Mutating a minibinder against a DUF4253 domain-containing protein

The target is a DUF4253 domain-containing protein.

Target sequence: MFTDRTSWEAAVRHLFEDAYPFDATGPRRHEDWTLDVLALMARAVPDPRGWAGLDDPAQAPEREGSPTYPFAVHPPEYIAQRLTEIDRTSAENLLLALTDDCCTLSNLKRFTESEEELRAMARTILARYGDAATYHTNVSRPGPVPGTLDFTTSHWGYNPLSDVYSEDCGLIVVSDTEVGMFWNFSDY

Starting binder: QFRFLRRRYKNAEDIIRAIERVSRKMDEFLEDFREHGSAGYDERDFERFIRMQAKFIFLIRMLIERLQ

This is the structural model for those sequences.
């Protein structure tokens, strides 16, 4: 058993509720899944399982009815150009690094749980999307081999999808049936 | 710049925890800098550190406002 609604929602909430998250999943309706990412960013699709993610920017008064806030409106090729495919281990680490500002694994120190327990929560989140899922990020932390991220230094970069916050970074998960987006905004 | 922070942290306990998290990240940057020097760092890394300091100061001011 990989994941269920209760376990998935609990993991998402526990890891990200004290960050400033946009965590959403929608149906995959296109071979070019960047169209499905755009649909998520526009809040145009519901979660196909009815599971609840987190969407803190939706509550901001600065949204003023804009469905894409805080994301800019982008063509699909713009999204694709800002993403790099990464392996599952890097995606797990990235989710753990997204639990607060600065995209760093030292963020785990704010939790009372062990790193092993927190990593199990990240694995629960990713299990929703199945073993054949692919993982994509706007974060630049080049690892020793292509498709890996290096979390051992404090140096990192990103290709932003929003012009509202100082920094924004995240993970996109793509399966045959669903696209998940787990984004964090730095509140500077 | 900090309009979201005022809405984010509702009580003194949350503000204290936010201060501790920012302080830890500032310490991490300095320790990594001491260990490796400036090699591998670029302008964005230093700008991020400066923003951490600004956030730290702002959170301290929010905490003081709540104690008054």
């Amino acid at each position: 058993m990989f994941t269920d609604r209760t376990s998935w929602e609990a993991a998402v909430r526990h890891l990200f509720e004290d960050a400033y998250p946009f965590d959403a999943t929608g149906p995959r309706r296109h071979e070019d899944w960047t169209l499905d990412v755009l649909a998520l960013m526009a809040r145009a699709v519901p979660d196909p399982r009815g599971w609840a993610g987190l969407d803190d920017p939706a509550q901001a008064p600065e949204r003023e009815g804009s469905p894409t806030y805080p994301f800019a409106v982008h063509p699909p090729e713009y999204i694709a150009q800002r993403l790099t495919e990464i392996d599952r281990t890097s995606a797990e680490n990235l989710l753990l690094a997204l639990t607060d500002d600065c995209c760093t694994l030292s963020n785990l120190k704010r939790f009372t749980e062990s790193e092993e327990e927190l990593r199990a929560m990240a694995r629960t989140i990713l299990a929703r999307y199945g073993d054949a899922a692919t993982y994509h990020t706007n974060v630049s932390r080049p690892g020793p081999v292509p498709g890996t991220l290096d979390f051992t230094t404090s140096h990192w970069g990103y290709n932003p999808l929003s012009d509202v916050y100082s920094e924004d970074c995240g993970l996109i998960v793509v399966s045959d049936t669903e696209v998940g987006m787990f984004w964090n905004f730095s509140d500077y | 710049q900090f309009r979201f922070l005022r809405r984010r942290y509702k009580n003194a306990e949350d503000i204290i925890r936010a201060i501790e998290r920012v302080s830890r990240k500032m310490d991490e940057f300095l320790e990594d800098f001491r260990e490796h020097g400036s090699a591998g760092y670029d302008e964005r890394d230093f700008e991020r550190f400066i923003r951490m300091q600004a956030k730290f100061i702002f959170l301290i001011r929010m905490l003081i406002e709540r104690l008054q």

All structures and effects on binding here are computed predictions, not measurements.

The binder carrying R44→K + D45→A + R48→H is predicted to bind far more weakly than the starting design, which remains the current lead. In the binder's second helix, A45 loses the hydrogen bond to target H155, and H48 trades a salt bridge with target E167 for a hydrogen bond. Position 44 stays peripheral. Either polar loss could be responsible.

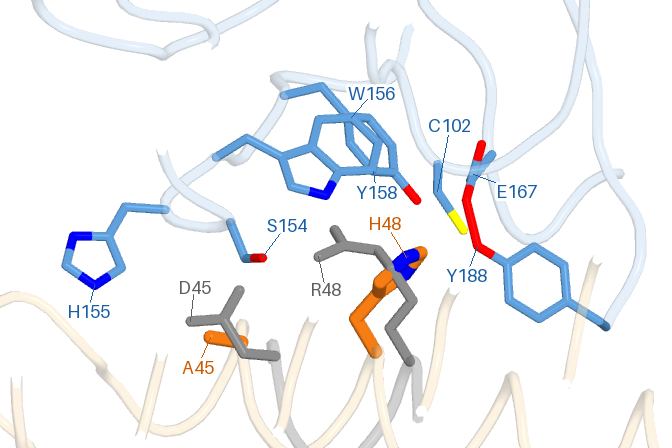
R48→H and D45→A near target H155, W156 and E167, with old side chains gray, new ones orange and target residues blue. Each close-up shows one of several predicted models, with close polar atoms joined by dashes; the text goes by what most predictions agree on, which may be fewer bonds.

With K25→H + R51→K + R66→K, predicted binding is stronger, and this variant becomes the current lead. In the first helix, H25 gives up a salt bridge to target D100 but keeps the hydrogen bonds to target N107 and the D101 backbone, its ring lying against D100 through C102. K51 loses its bridge to target E167, and K66 makes no lasting contact. The ring's fit may help, as may new bridges from binder R8 and K55 to target D187.

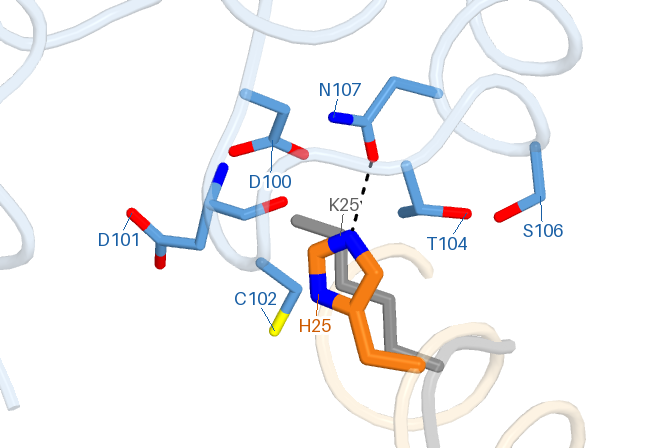
K25→H beside target D100, D101, C102 and N107.

Between the current lead and R7→E + R48→Y + M52→Y, the predicted better binder is the lead, by far. The variant cannot be placed reliably, so its contacts are unknown. The lost arginines paired with target E62 and E167, and tyrosine may be too bulky where M52 met target C102.

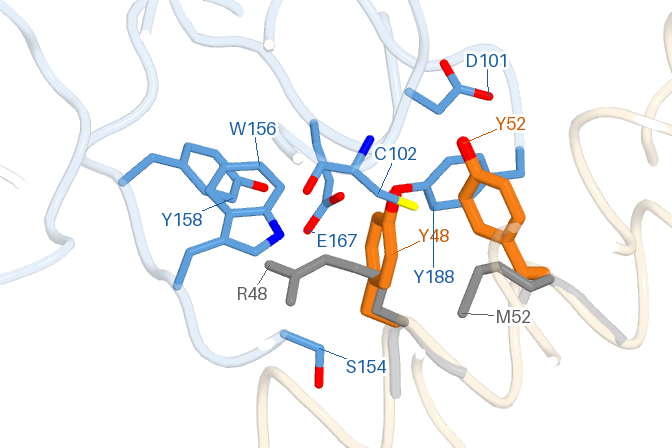
R48→Y and M52→Y, overlaid on the earlier design's pose, near target C102, W156 and E167.

The complex with R7→Y + E13→A + Y41→F is predicted to be tighter, making this the current lead. In the binder's N-terminal loop, Y7 rests against target P61, a common aromatic pairing with proline, and drops the bridge to target E62. Binder R3 and F4 gain backbone hydrogen bonds to target D187. A13 has no stable contact, and F41 loses a hydrogen bond to target S154. A better-seated loop is a plausible explanation, though no mutation is isolated.

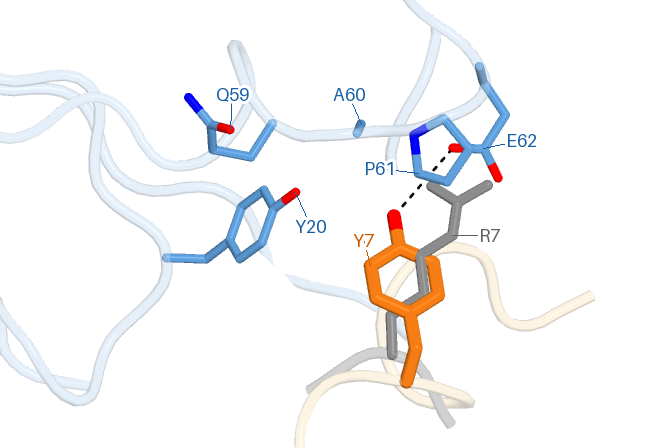
R7→Y beside target Q59, P61 and E62.

H25→R + R44→M + R48→K strongly disfavors binding in the prediction, leaving no dependable arrangement to inspect. Arginine may fit poorly where H25 lay against target D100 through C102, and lysine may not reproduce R48's fit among target W156, E167 and Y188.

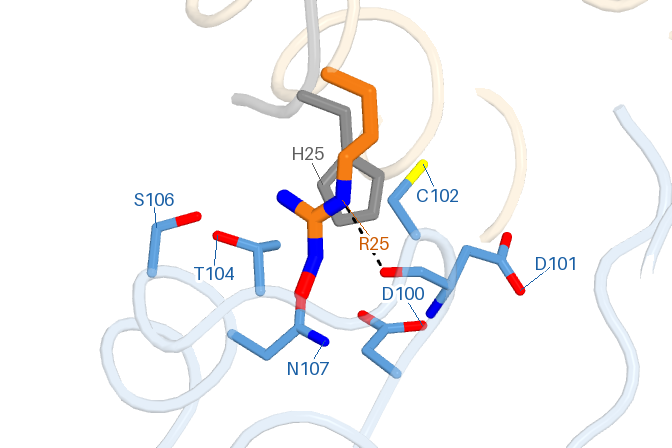
H25→R near target D100, C102 and N107.

The binder carrying R21→Y + H25→M + D32→H is expected to fall far short of the current lead. Its position on the target is uncertain. The mutations remove first-helix side chains that bonded to target D100, N107 and S154, respectively, which may leave that helix poorly anchored.

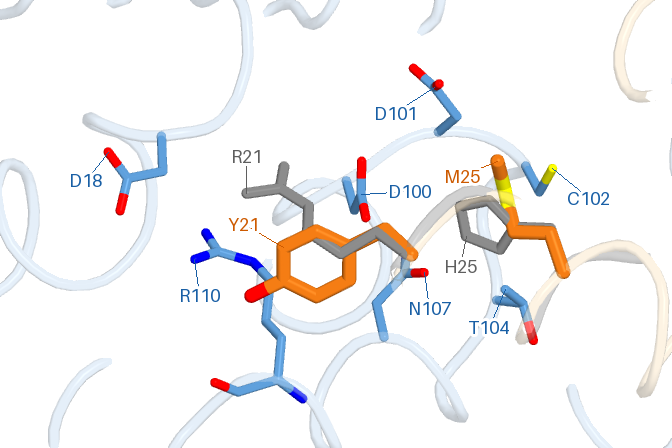
R21→Y and H25→M, overlaid on the earlier design's pose, near target D100, N107 and R110.

With F4→L + R44→N + K51→I, modelled binding is much weaker. L4 keeps the same neighbors, including target Y20 and Y165, and I51 still meets target Y188, while N44 loses a hydrogen bond to the target's Y158 backbone. Binder L5, R8 and R21 also lose hydrogen bonds, but contacts form too, so the size of the drop is not well explained.

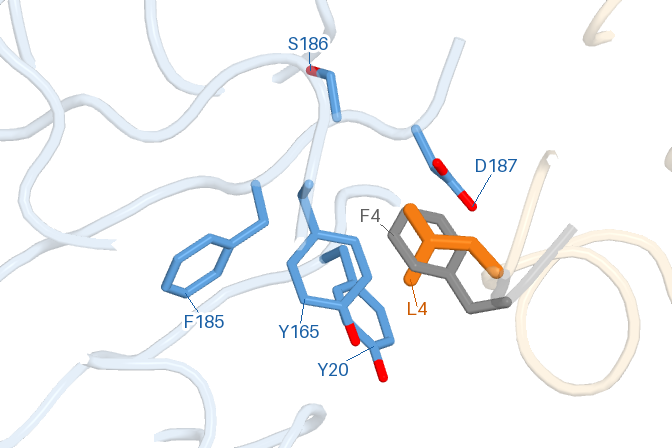
F4→L among target Y20, Y165 and D187.

Between the current lead and G40→Q + D42→M + D45→I, the prediction heavily favors the lead. Loop positions 40 and 42 only graze the target to begin with. The likelier cause is I45, whose hydrocarbon side chain cannot keep aspartate's hydrogen bond to target H155.

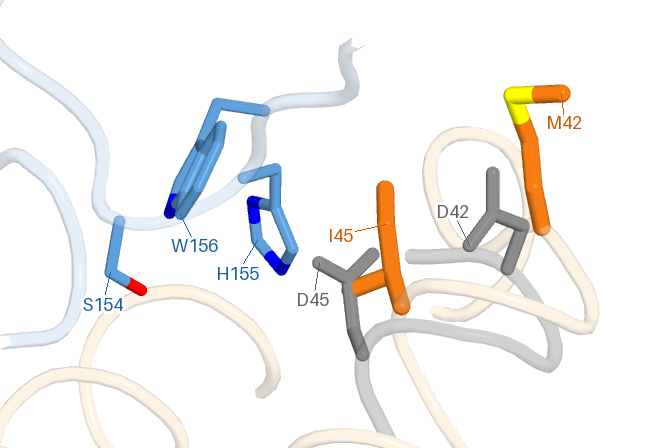
D45→I and D42→M near target S154, H155 and W156.

The complex with R21→N + F41→H + D45→S is predicted to be much looser. N21 hydrogen-bonds to target D100 and N107 but lacks the charge for a salt bridge. S45 lets go of target H155, and although H41 and binder D32 now bond to that histidine, they apparently do not compensate.

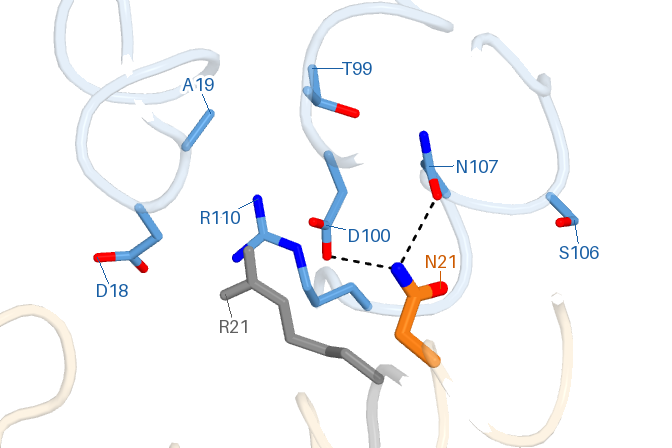
R21→N near target D100, N107 and R110.

R8→K + F29→H + R44→Y is computed to disfavor binding. K8 shifts a hydrogen bond from the target's D18 backbone to that of E17 and gains a bridge to target D56. H29 remains marginal, and Y44 loses the bond to target Y158. Binder E28 also separates from target T104, so the losses may outweigh the new charge pair.

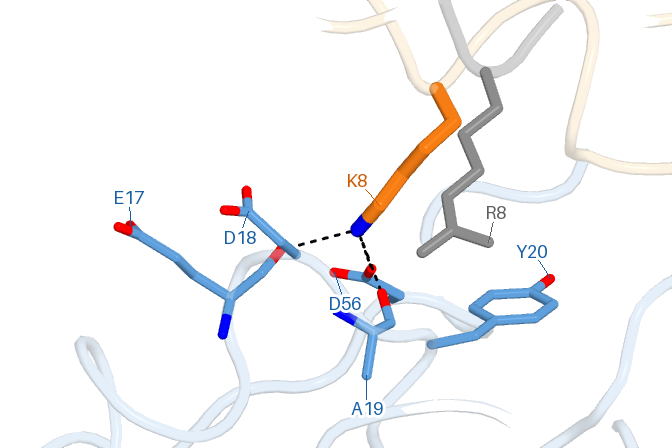
R8→K near target E17, D18, A19 and D56.

The binder carrying L5→M + R21→Q + R44→W is predicted to underperform the current lead by a wide margin. M5 adds packing against target D187, but W44 finds no steady partner. Q21, like asparagine earlier, replaces the bridge to target D100 with hydrogen bonds, suggesting that charge matters here.

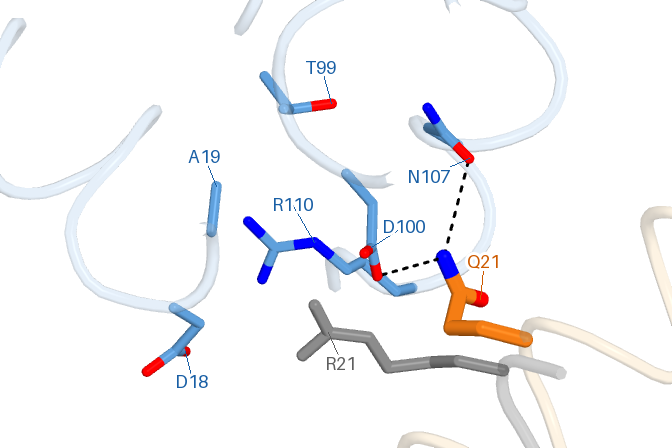
R21→Q near target D18, D100 and N107.

With R3→K + D32→M + K51→Q, expected binding is far weaker. K3 leaves target V164, Y165 and D187 for E62. M32 still touches target S154 but loses aspartate's hydrogen bonds to its side chain and backbone. Q51 stays against target Y188, making the other mutations the likelier causes.

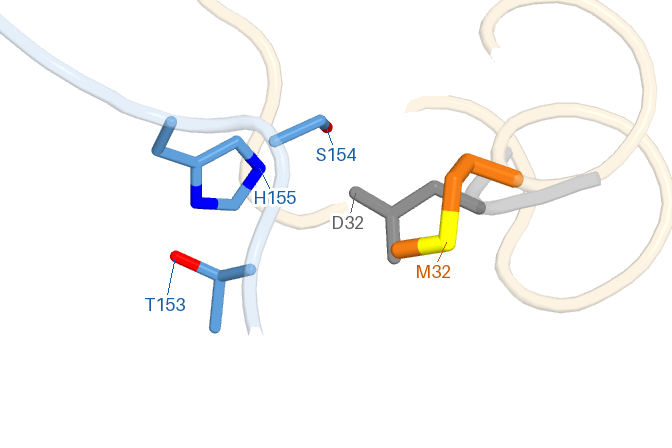
D32→M beside target T153, S154 and H155.

Of the current lead and R21→S + H25→R + E28→S, the lead is predicted to bind far better. No trustworthy placement emerges for the variant. Serine is probably too short to reach target D100 from position 21, or target T104 and S106 from position 28, and the H25 ring is gone as well.

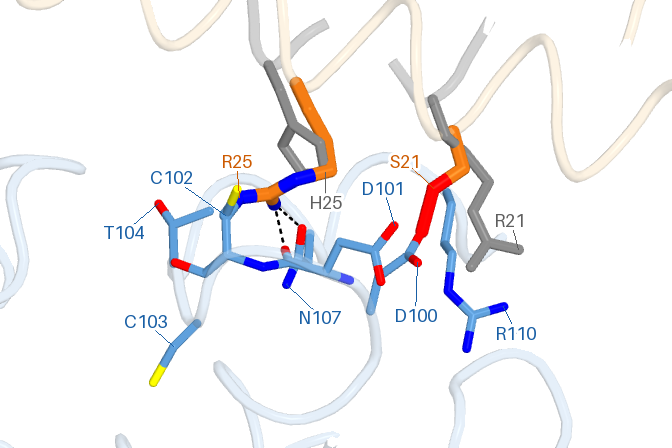
H25→R and R21→S near target D100, C102 and R110.

The modelled complex with R8→G + K51→R + K55→I is much looser. G8 loses the hydrogen bonds to the target's D18 and A19 backbone, and I55 loses the bridge to target D101. R51 regains its bridge to target E167, but the binder shifts and its F2 and F4 lose packing.

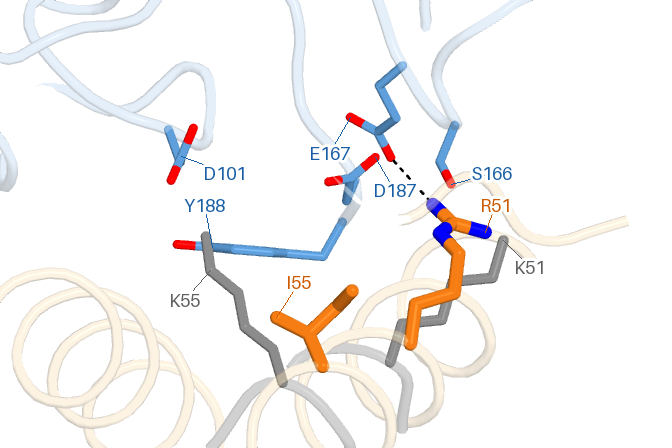
K55→I and K51→R near target D101, E167 and Y188.

R21→T + G40→S + D45→Q reduces predicted binding. T21 hydrogen-bonds to target D100 without the salt bridge, S40 stays marginal, and binder F2 leaves target D187 and Y188. Q45 preserves the hydrogen bond to target H155, which may be why the drop is less severe than with the earlier D45 replacements.

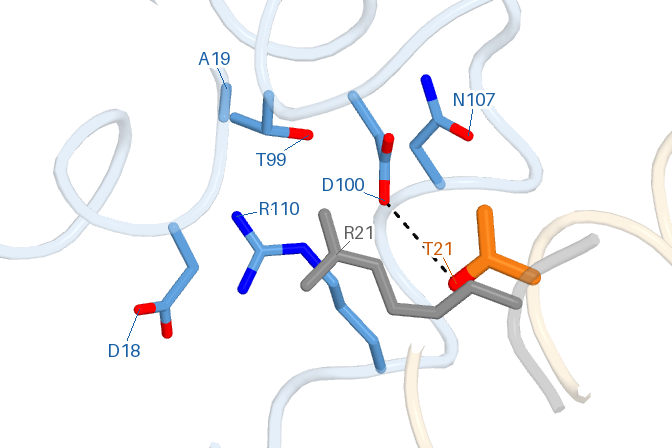
R21→T near target D18, D100 and R110.

The binder carrying F2→N + L5→E + D45→Y is expected to trail the current lead badly. N2 loses the ring's packing against target D187 and Y188, while E5 puts a negative charge near D187 and loses its backbone bond there. Y45 lies against target H155 but hydrogen-bonds to S154 instead.

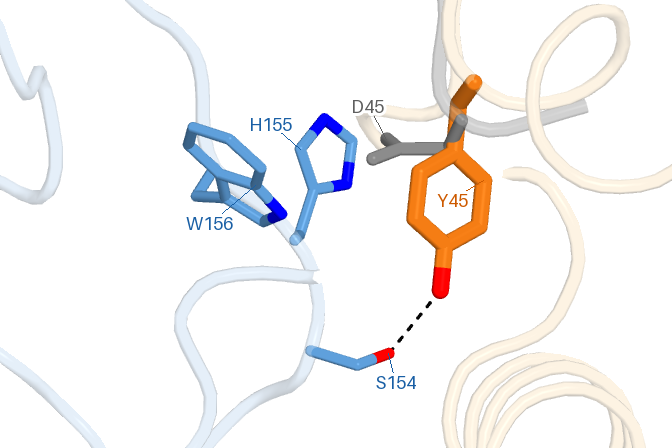
D45→Y beside target S154, H155 and W156.

With F4→W + E28→F + D45→L, computed binding is much weaker. F28 and L45 still touch the target but cannot hydrogen-bond to its T104, S106 or H155. W4 stays against target Y20 and Y165, yet binder positions 3 to 5 lose their backbone bonds to target D187, perhaps displaced by the larger ring.

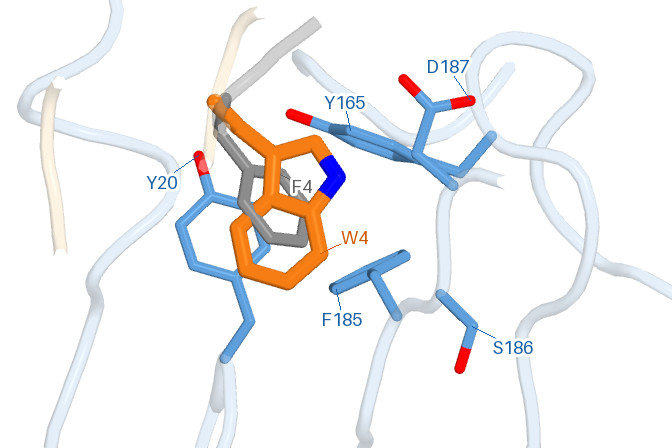
F4→W among target Y20, Y165 and D187.

Between the current lead and F4→Y + Y7→R + R48→K, the prediction strongly prefers the lead. Y4 loses contact with target Y165 and S186, along with its backbone bond to D187. R7 exchanges packing with target P61 for a bridge to E62. K48 only brushes target W156 and E167, suggesting that charge alone cannot replace arginine's reach and flat guanidinium group.

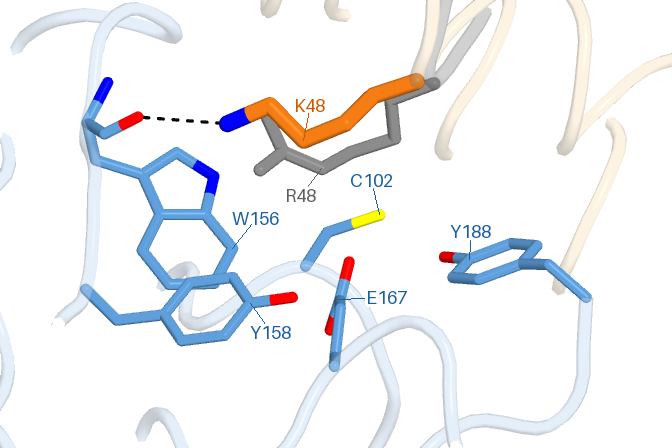
R48→K near target W156, E167 and Y188.

The best design overall carries R7→Y + E13→A + K25→H + Y41→F + R51→K + R66→K and is predicted to bind far better than the start, with a confidently modelled interface.

Final binder: QFRFLRYRYKNAADIIRAIERVSRHMDEFLEDFREHGSAGFDERDFERFIKMQAKFIFLIRMLIEKLQ

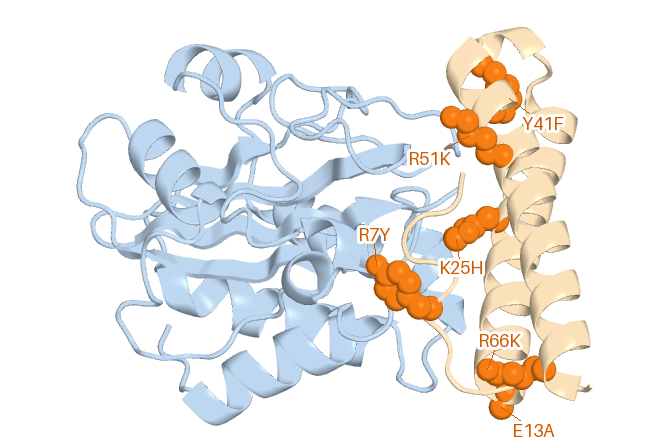
The final complex, with the target pale blue, the binder pale orange and side chains that differ from the start as orange spheres.

Because mutations always come in groups, preferences at single positions are inferences. In the binder's N-terminal loop, the predictions favor F2 against target Y188, F4 against target Y20 and Y165, Y7 on target P61, and R8 bonded to the target's D18 and A19 backbone. The loop's own backbone bonds to target D187. Variants with a smaller, larger or hydroxylated replacement for F4 all fare poorly.

Along the helices, the predictions favor specific polar partners: R21 for target D100, H25 for target D100 through C102 and N107, E28 for target T104 and S106, D32 for target S154, D45 for target H155, R48 for target W156 and E167, and K55 for target D101. They disfavor neutralizing R21, shortening R48, replacing R44, or exchanging the acidic side chains for hydrophobic ones. A new salt bridge elsewhere does not appear to make up for losing these contacts.